# Side-chain replacements in a minibinder against a DinB family protein

The target was a DinB family protein from Chloroflexota.

Target sequence: MQAIEMLFQIRSLIARAVDGLSEDAFFTIPSGFDNNIAWNLGHIIVTQQALLYRLSGLPLYVSKEQVAMFRTGTSPADWSEKPDIAGLLVQLADHPQKLVEDYHVGKFQTYQPYTTSTGVTLNSFEDAVAFNCFHEGLHSGAILSLKNFLTP

Starting binder sequence: MTLQEIISKLIKVIEKFGNDPELDEIKEKLEKLLKDPNADLMEVIRLLSKAYDLLEKNAKDEKERKEIKKEYAKNFKDAYLYHADMLASGKQQ

All structures and binding effects described here, however plausible, were predicted rather than measured.

## 1. Asp53→Met

The Asp53→Met variant was predicted to bind far more weakly than its parent, the starting design. Asp53, in binder helix 3, had formed a salt bridge with target Lys98 despite lying near the like-charged Asp94. Methionine could not pair with lysine, which may explain why no reliable complex emerged.

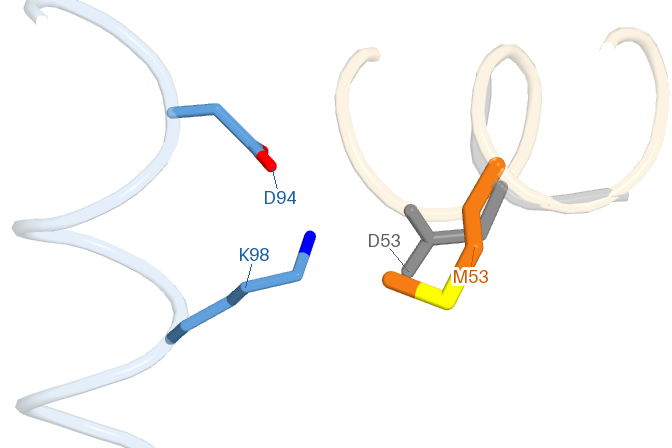
Asp53→Met overlaid on the parent's pose near target Asp94 and Lys98, with the old side chain gray, the new orange and target residues blue. Here and below, any dashes link polar atoms that lie close in one sampled model; only those that persist from model to model count as bonds in the text.

## 2. Ser49→Thr, Tyr80→Leu and His83→Gln

With these replacements, predicted binding was greatly diminished. Ser49 had hydrogen-bonded to target Asp94 and Lys98. In helix 4, Tyr80 had lain against target Phe8, Arg11, Ser12 and Ala93, and His83 had hydrogen-bonded to Ser12. The variant had no dependable pose, and no single replacement could be blamed.

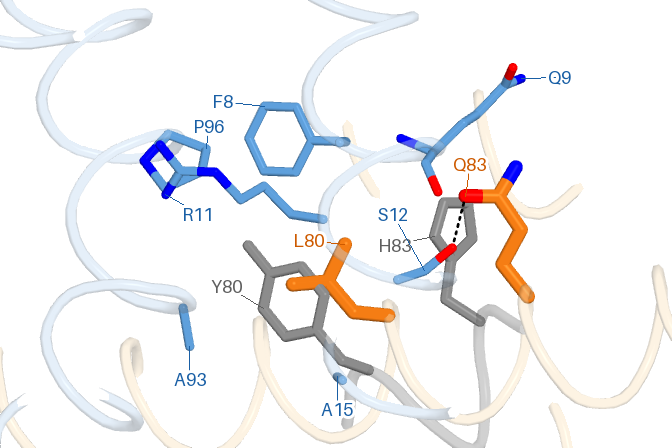
Tyr80→Leu and His83→Gln near target Phe8, Ser12 and Ala93.

## 3. Ser49→Tyr

Ser49→Tyr seemed to hurt modelled binding severely, leaving the pose uncertain. Serine had fitted beside target Asp94, Gln97 and Lys98, where an aromatic ring was probably too bulky.

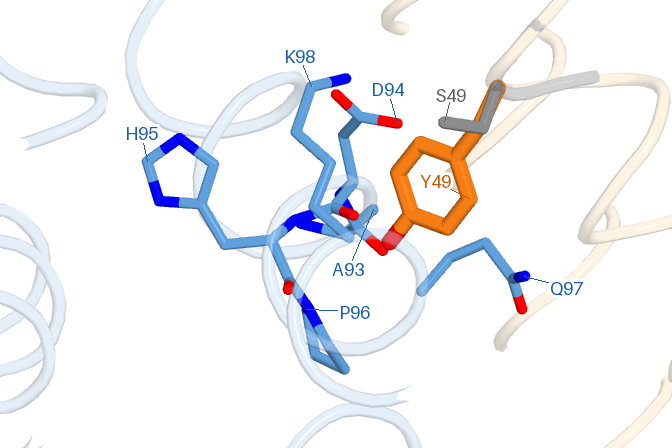
Ser49→Tyr overlaid on the parent's pose near target Asp94, Gln97 and Lys98.

## 4. Tyr72→Ala

The binder with Tyr72→Ala was a stronger predicted candidate than the parent. In helix 4, tyrosine had only grazed target Val90, whereas alanine packed against it, although binder Tyr52 lost its own contact there. Removing the ring may have let the helix settle closer. This design became the parent.

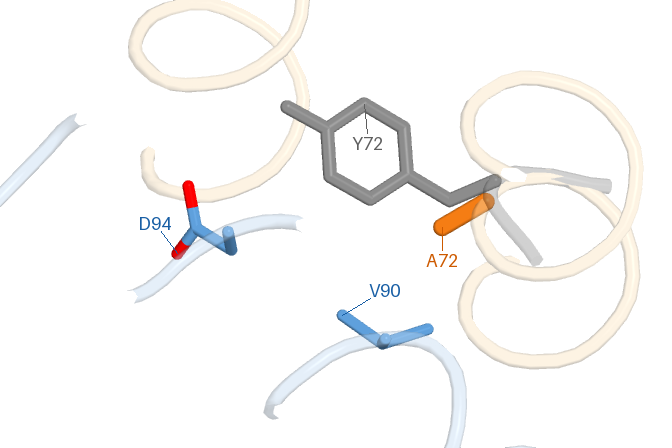
Tyr72→Ala beside target Val90 and Asp94.

## 5. Lys69→Phe

The Lys69→Phe variant was expected to bind far more weakly than the parent. Lys69, in helix 4, had only brushed target Asp84, Ala86 and Val90, and such marginal contacts did not explain the loss of a credible pose.

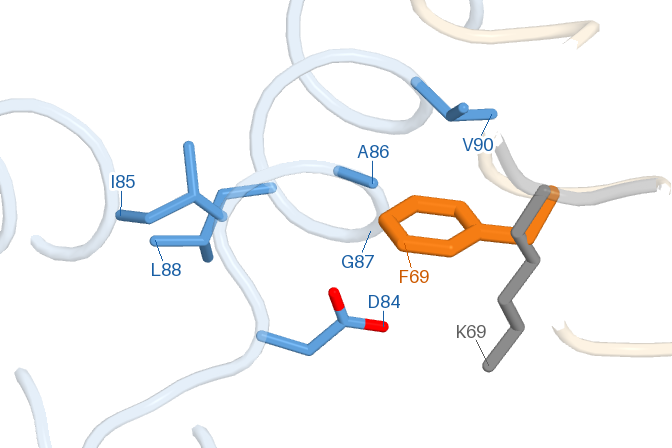
Lys69→Phe overlaid on the parent's pose near target Asp84, Ala86 and Val90.

## 6. Lys69→Phe, Ala72→Lys and Phe76→Tyr

In the presence of these replacements, modelled binding appeared enhanced. Phe69 packed on target Ala86 and Val90, and Lys72 kept the Val90 contact. Tyr76 left Val90 but stayed against Ala93 and Asp94, adding a hydrogen bond to the latter, while binder Ala73 lost contact with Ala86. Since Phe69 had failed alone, its effect apparently depended on its neighbours. All three replacements were carried forward.

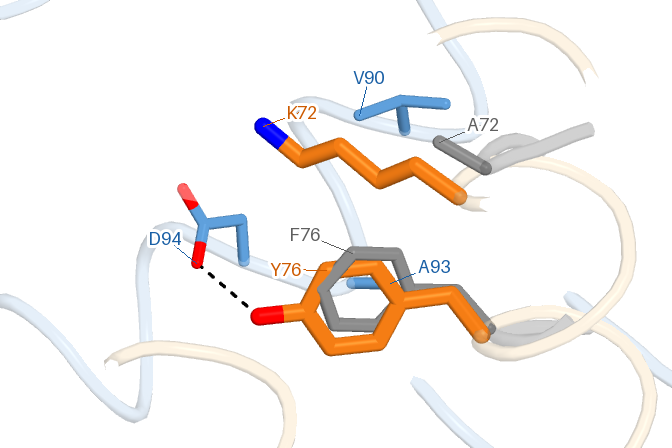
Phe76→Tyr and Ala72→Lys near target Val90, Ala93 and Asp94.

## 7. Leu81→Arg

Leu81→Arg was computed to impair binding severely, and no convincing complex formed. Leucine, in helix 4, had rested against target Ala15, Arg16 and Asp19. Arginine may have disturbed this packing while bringing positive charge close to Arg16.

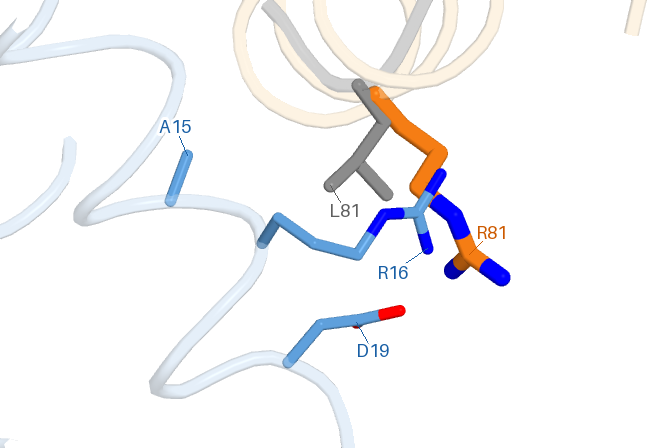
Leu81→Arg overlaid on the parent's pose near target Ala15, Arg16 and Asp19.

## 8. Tyr76→Met

The binder with Tyr76→Met was a weaker predicted candidate than the parent. Methionine still contacted target Ala93 and Asp94 but lacked the hydrogen bond to Asp94. A new salt bridge from binder Lys72 to Asp94 did not compensate, suggesting that tyrosine's ring or hydroxyl mattered.

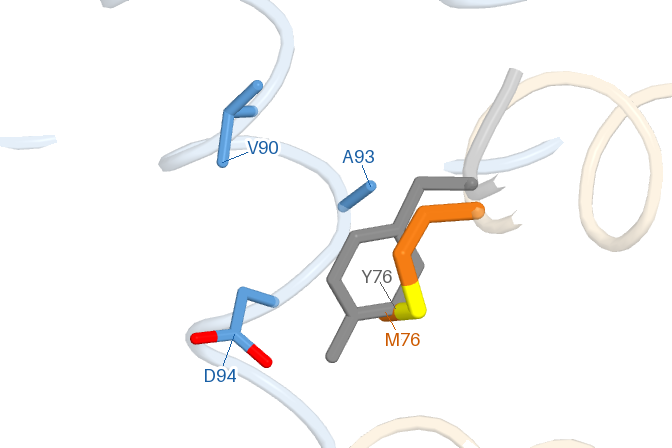
Tyr76→Met near target Val90, Ala93 and Asp94.

## 9. Ile45→Val, Phe69→Gly and Tyr76→Leu

This variant was predicted to bind far more weakly than the parent. Val45, in helix 3, preserved the contact with target Gln97, but Gly69 gave up Ala86 and Val90. Leu76 lost Ala93 and the Asp94 hydrogen bond, although binder Lys72 again paired with Asp94. Removing both rings probably cost packing, and glycine may also have loosened the helix.

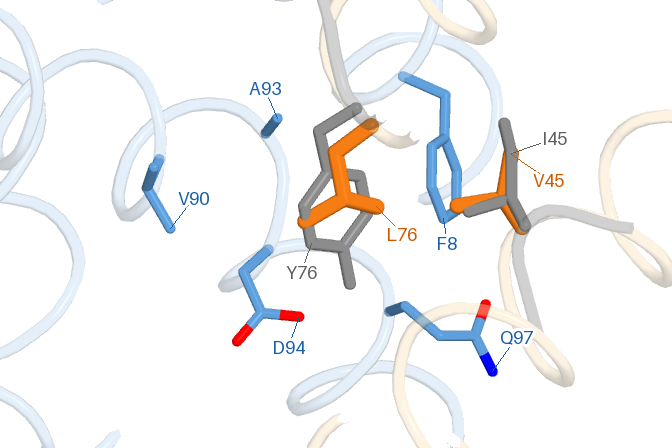
Tyr76→Leu and Ile45→Val near target Ala93, Asp94 and Gln97.

## 10. Tyr76→Ile, Leu81→His and Leu87→Asn

With these replacements, predicted binding fell sharply and the pose became unreliable. Isoleucine could not hydrogen-bond to target Asp94, and more polar residues replaced the leucines that had met target Ala15, Arg16, Asp19 and Gln9. Any of these changes could have contributed.

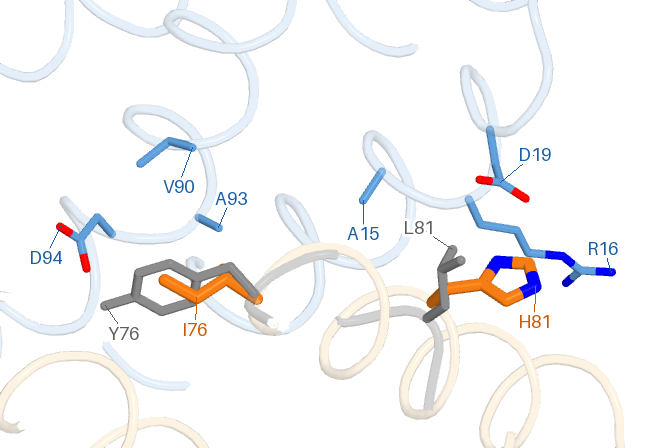
Tyr76→Ile and Leu81→His near target Arg16, Asp19, Ala93 and Asp94.

## 11. Asp53→Asn

Asp53→Asn seemed to hurt modelled binding. Asparagine removed the like-charge clash with target Asp94 but reduced the Lys98 salt bridge to a hydrogen bond. Together with the methionine result, this suggested that the attraction was worth more than the repulsion cost.

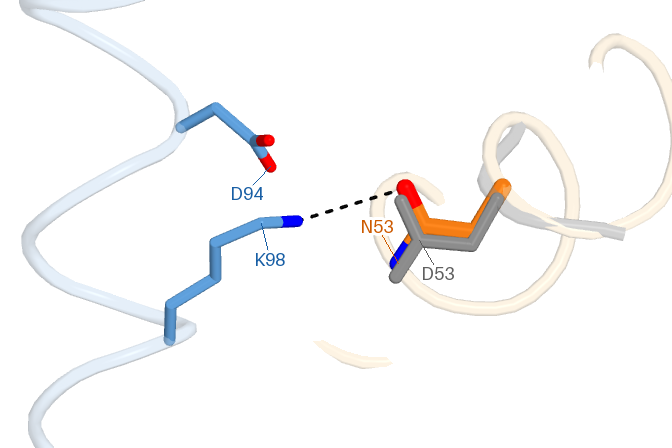
Asp53→Asn beside target Asp94 and Lys98.

## 12. Ser49→Thr

The binder with Ser49→Thr was predicted to be comparable to the parent. Threonine kept the contact with target Gln97 and lost the hydrogen bond to Asp94, while binder Tyr76 gained contact with Val90. This tolerance pointed to positions 80 and 83 as the likelier problem in design 2, albeit in a different parent. Serine was retained.

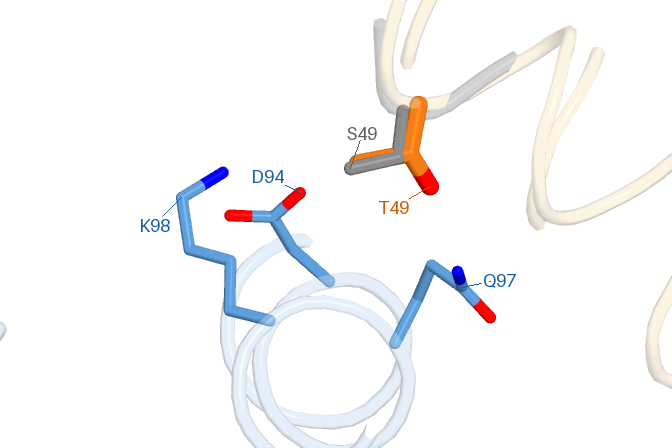
Ser49→Thr near target Asp94, Gln97 and Lys98.

## 13. Ala88→Glu

The Ala88→Glu variant was expected to bind more strongly than the parent. Alanine, in helix 4, had made no lasting contact, whereas glutamate formed a salt bridge with target Arg16. That arginine also gained a backbone hydrogen bond with binder Leu81 and packing from Ala84, so the added charge plausibly organized the surrounding contacts. This design became the parent.

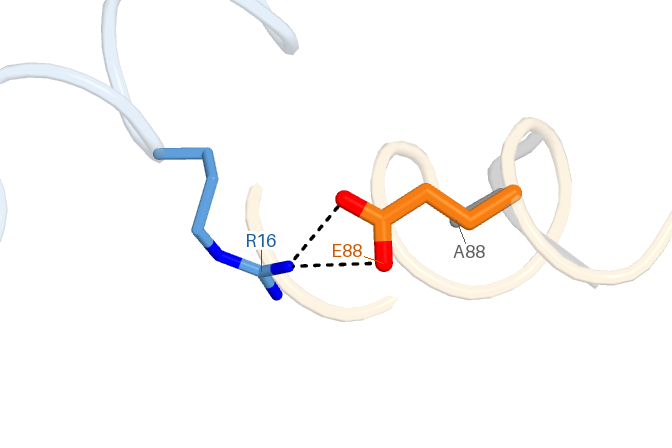
Ala88→Glu beside target Arg16.

## 14. His83→Phe

In the presence of His83→Phe, modelled binding appeared diminished. Phenylalanine still covered target Phe8, Gln9 and Ser12 but could not hydrogen-bond to the serine, and binder Tyr80 lost contact with Phe8. The site apparently suited a smaller, polar ring.

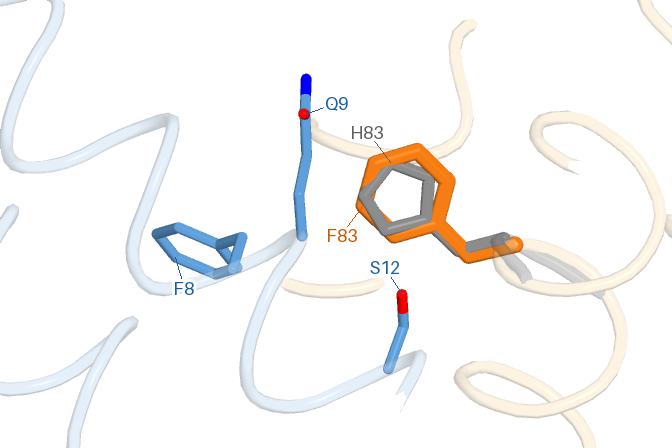
His83→Phe near target Phe8, Gln9 and Ser12.

## 15. Ser49→Asp, Phe69→Tyr and Glu88→Trp

These replacements were computed to impair binding severely, with no trustworthy pose. Asp49 would have put negative charge beside target Asp94, Tyr69 added a hydroxyl near the nonpolar Ala86 and Val90, and Trp88 forfeited a salt bridge to Arg16. Their separate effects were unresolved.

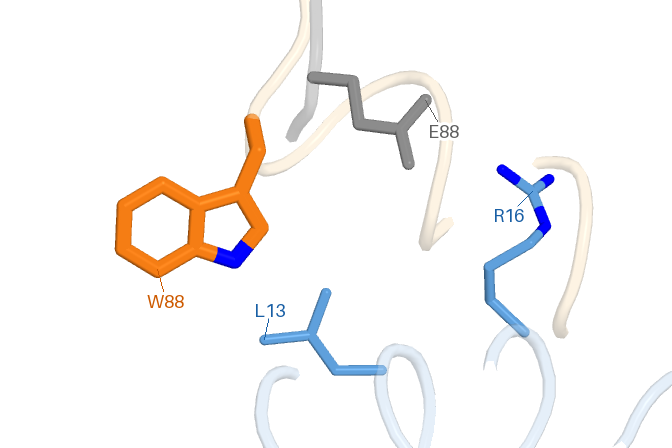
Glu88→Trp overlaid on the parent's pose near target Leu13 and Arg16.

## 16. Arg46→His, Tyr76→Phe and Tyr80→His

This binder was a far weaker predicted candidate than the parent. His46, in helix 3, exchanged packing on target Gln97 for a hydrogen bond, and binder Ile45 gained contact with Phe8. Phe76 lost the hydrogen bond to target Asp94. His80 kept the bond to the Ala93 backbone and added one to Ser12, but no longer reached Arg11. The losses may have outweighed the gains, though the contacts scarcely explained so large a decline.

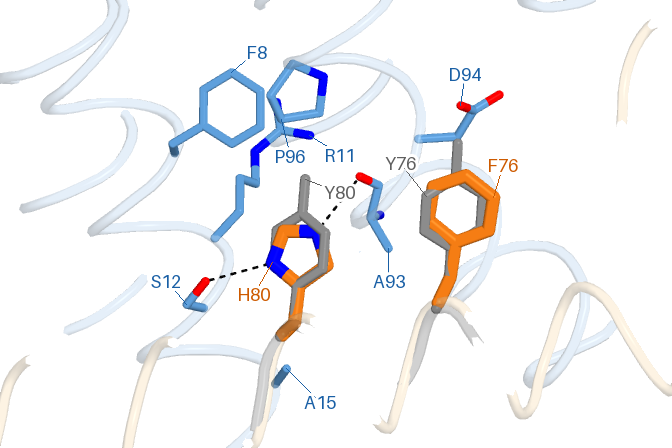
Tyr80→His and Tyr76→Phe near target Arg11, Ser12, Ala93 and Asp94.

## The final design and the target's preferences

Design 13 was the best overall and was predicted to bind far more strongly than the starting design, with a confidently modelled interface. It carried Lys69→Phe, Tyr72→Lys, Phe76→Tyr and Ala88→Glu.

Final binder sequence: MTLQEIISKLIKVIEKFGNDPELDEIKEKLEKLLKDPNADLMEVIRLLSKAYDLLEKNAKDEKERKEIFKEKAKNYKDAYLYHADMLESGKQQ

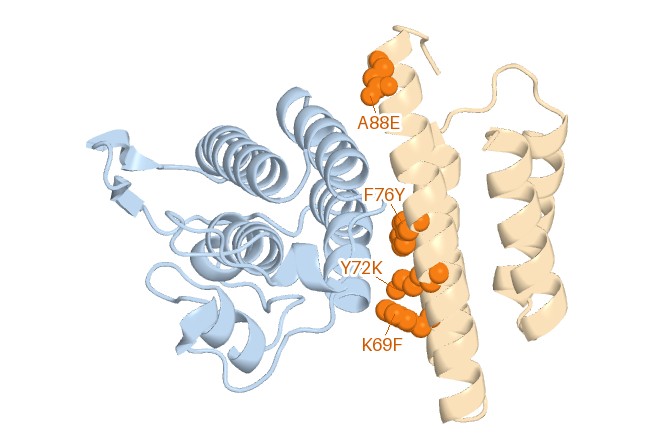
The final complex, with the target pale blue, the binder pale orange and side chains differing from the start as orange spheres.

On binder helix 3, the predictions favored an acid at position 53 to pair with target Lys98, and a small hydroxyl-bearing residue at 49 against Gln97. On helix 4, they favored tyrosine at 76 for target Asp94, histidine at 83 for Ser12, and leucine at 81 over Ala15 and Arg16. Glutamate at 88 joined binder Asp85 in pairing with that arginine. Phe69 and Lys72 covered target Val90, and Tyr80 spanned Phe8 to Ala93, but support for these came only from combined replacements.

The predictions argued against bulk at 49, loss of charge at 53, arginine at 81, nonpolar substitutes at 76 or 83, and introducing Phe69 without its accompanying changes.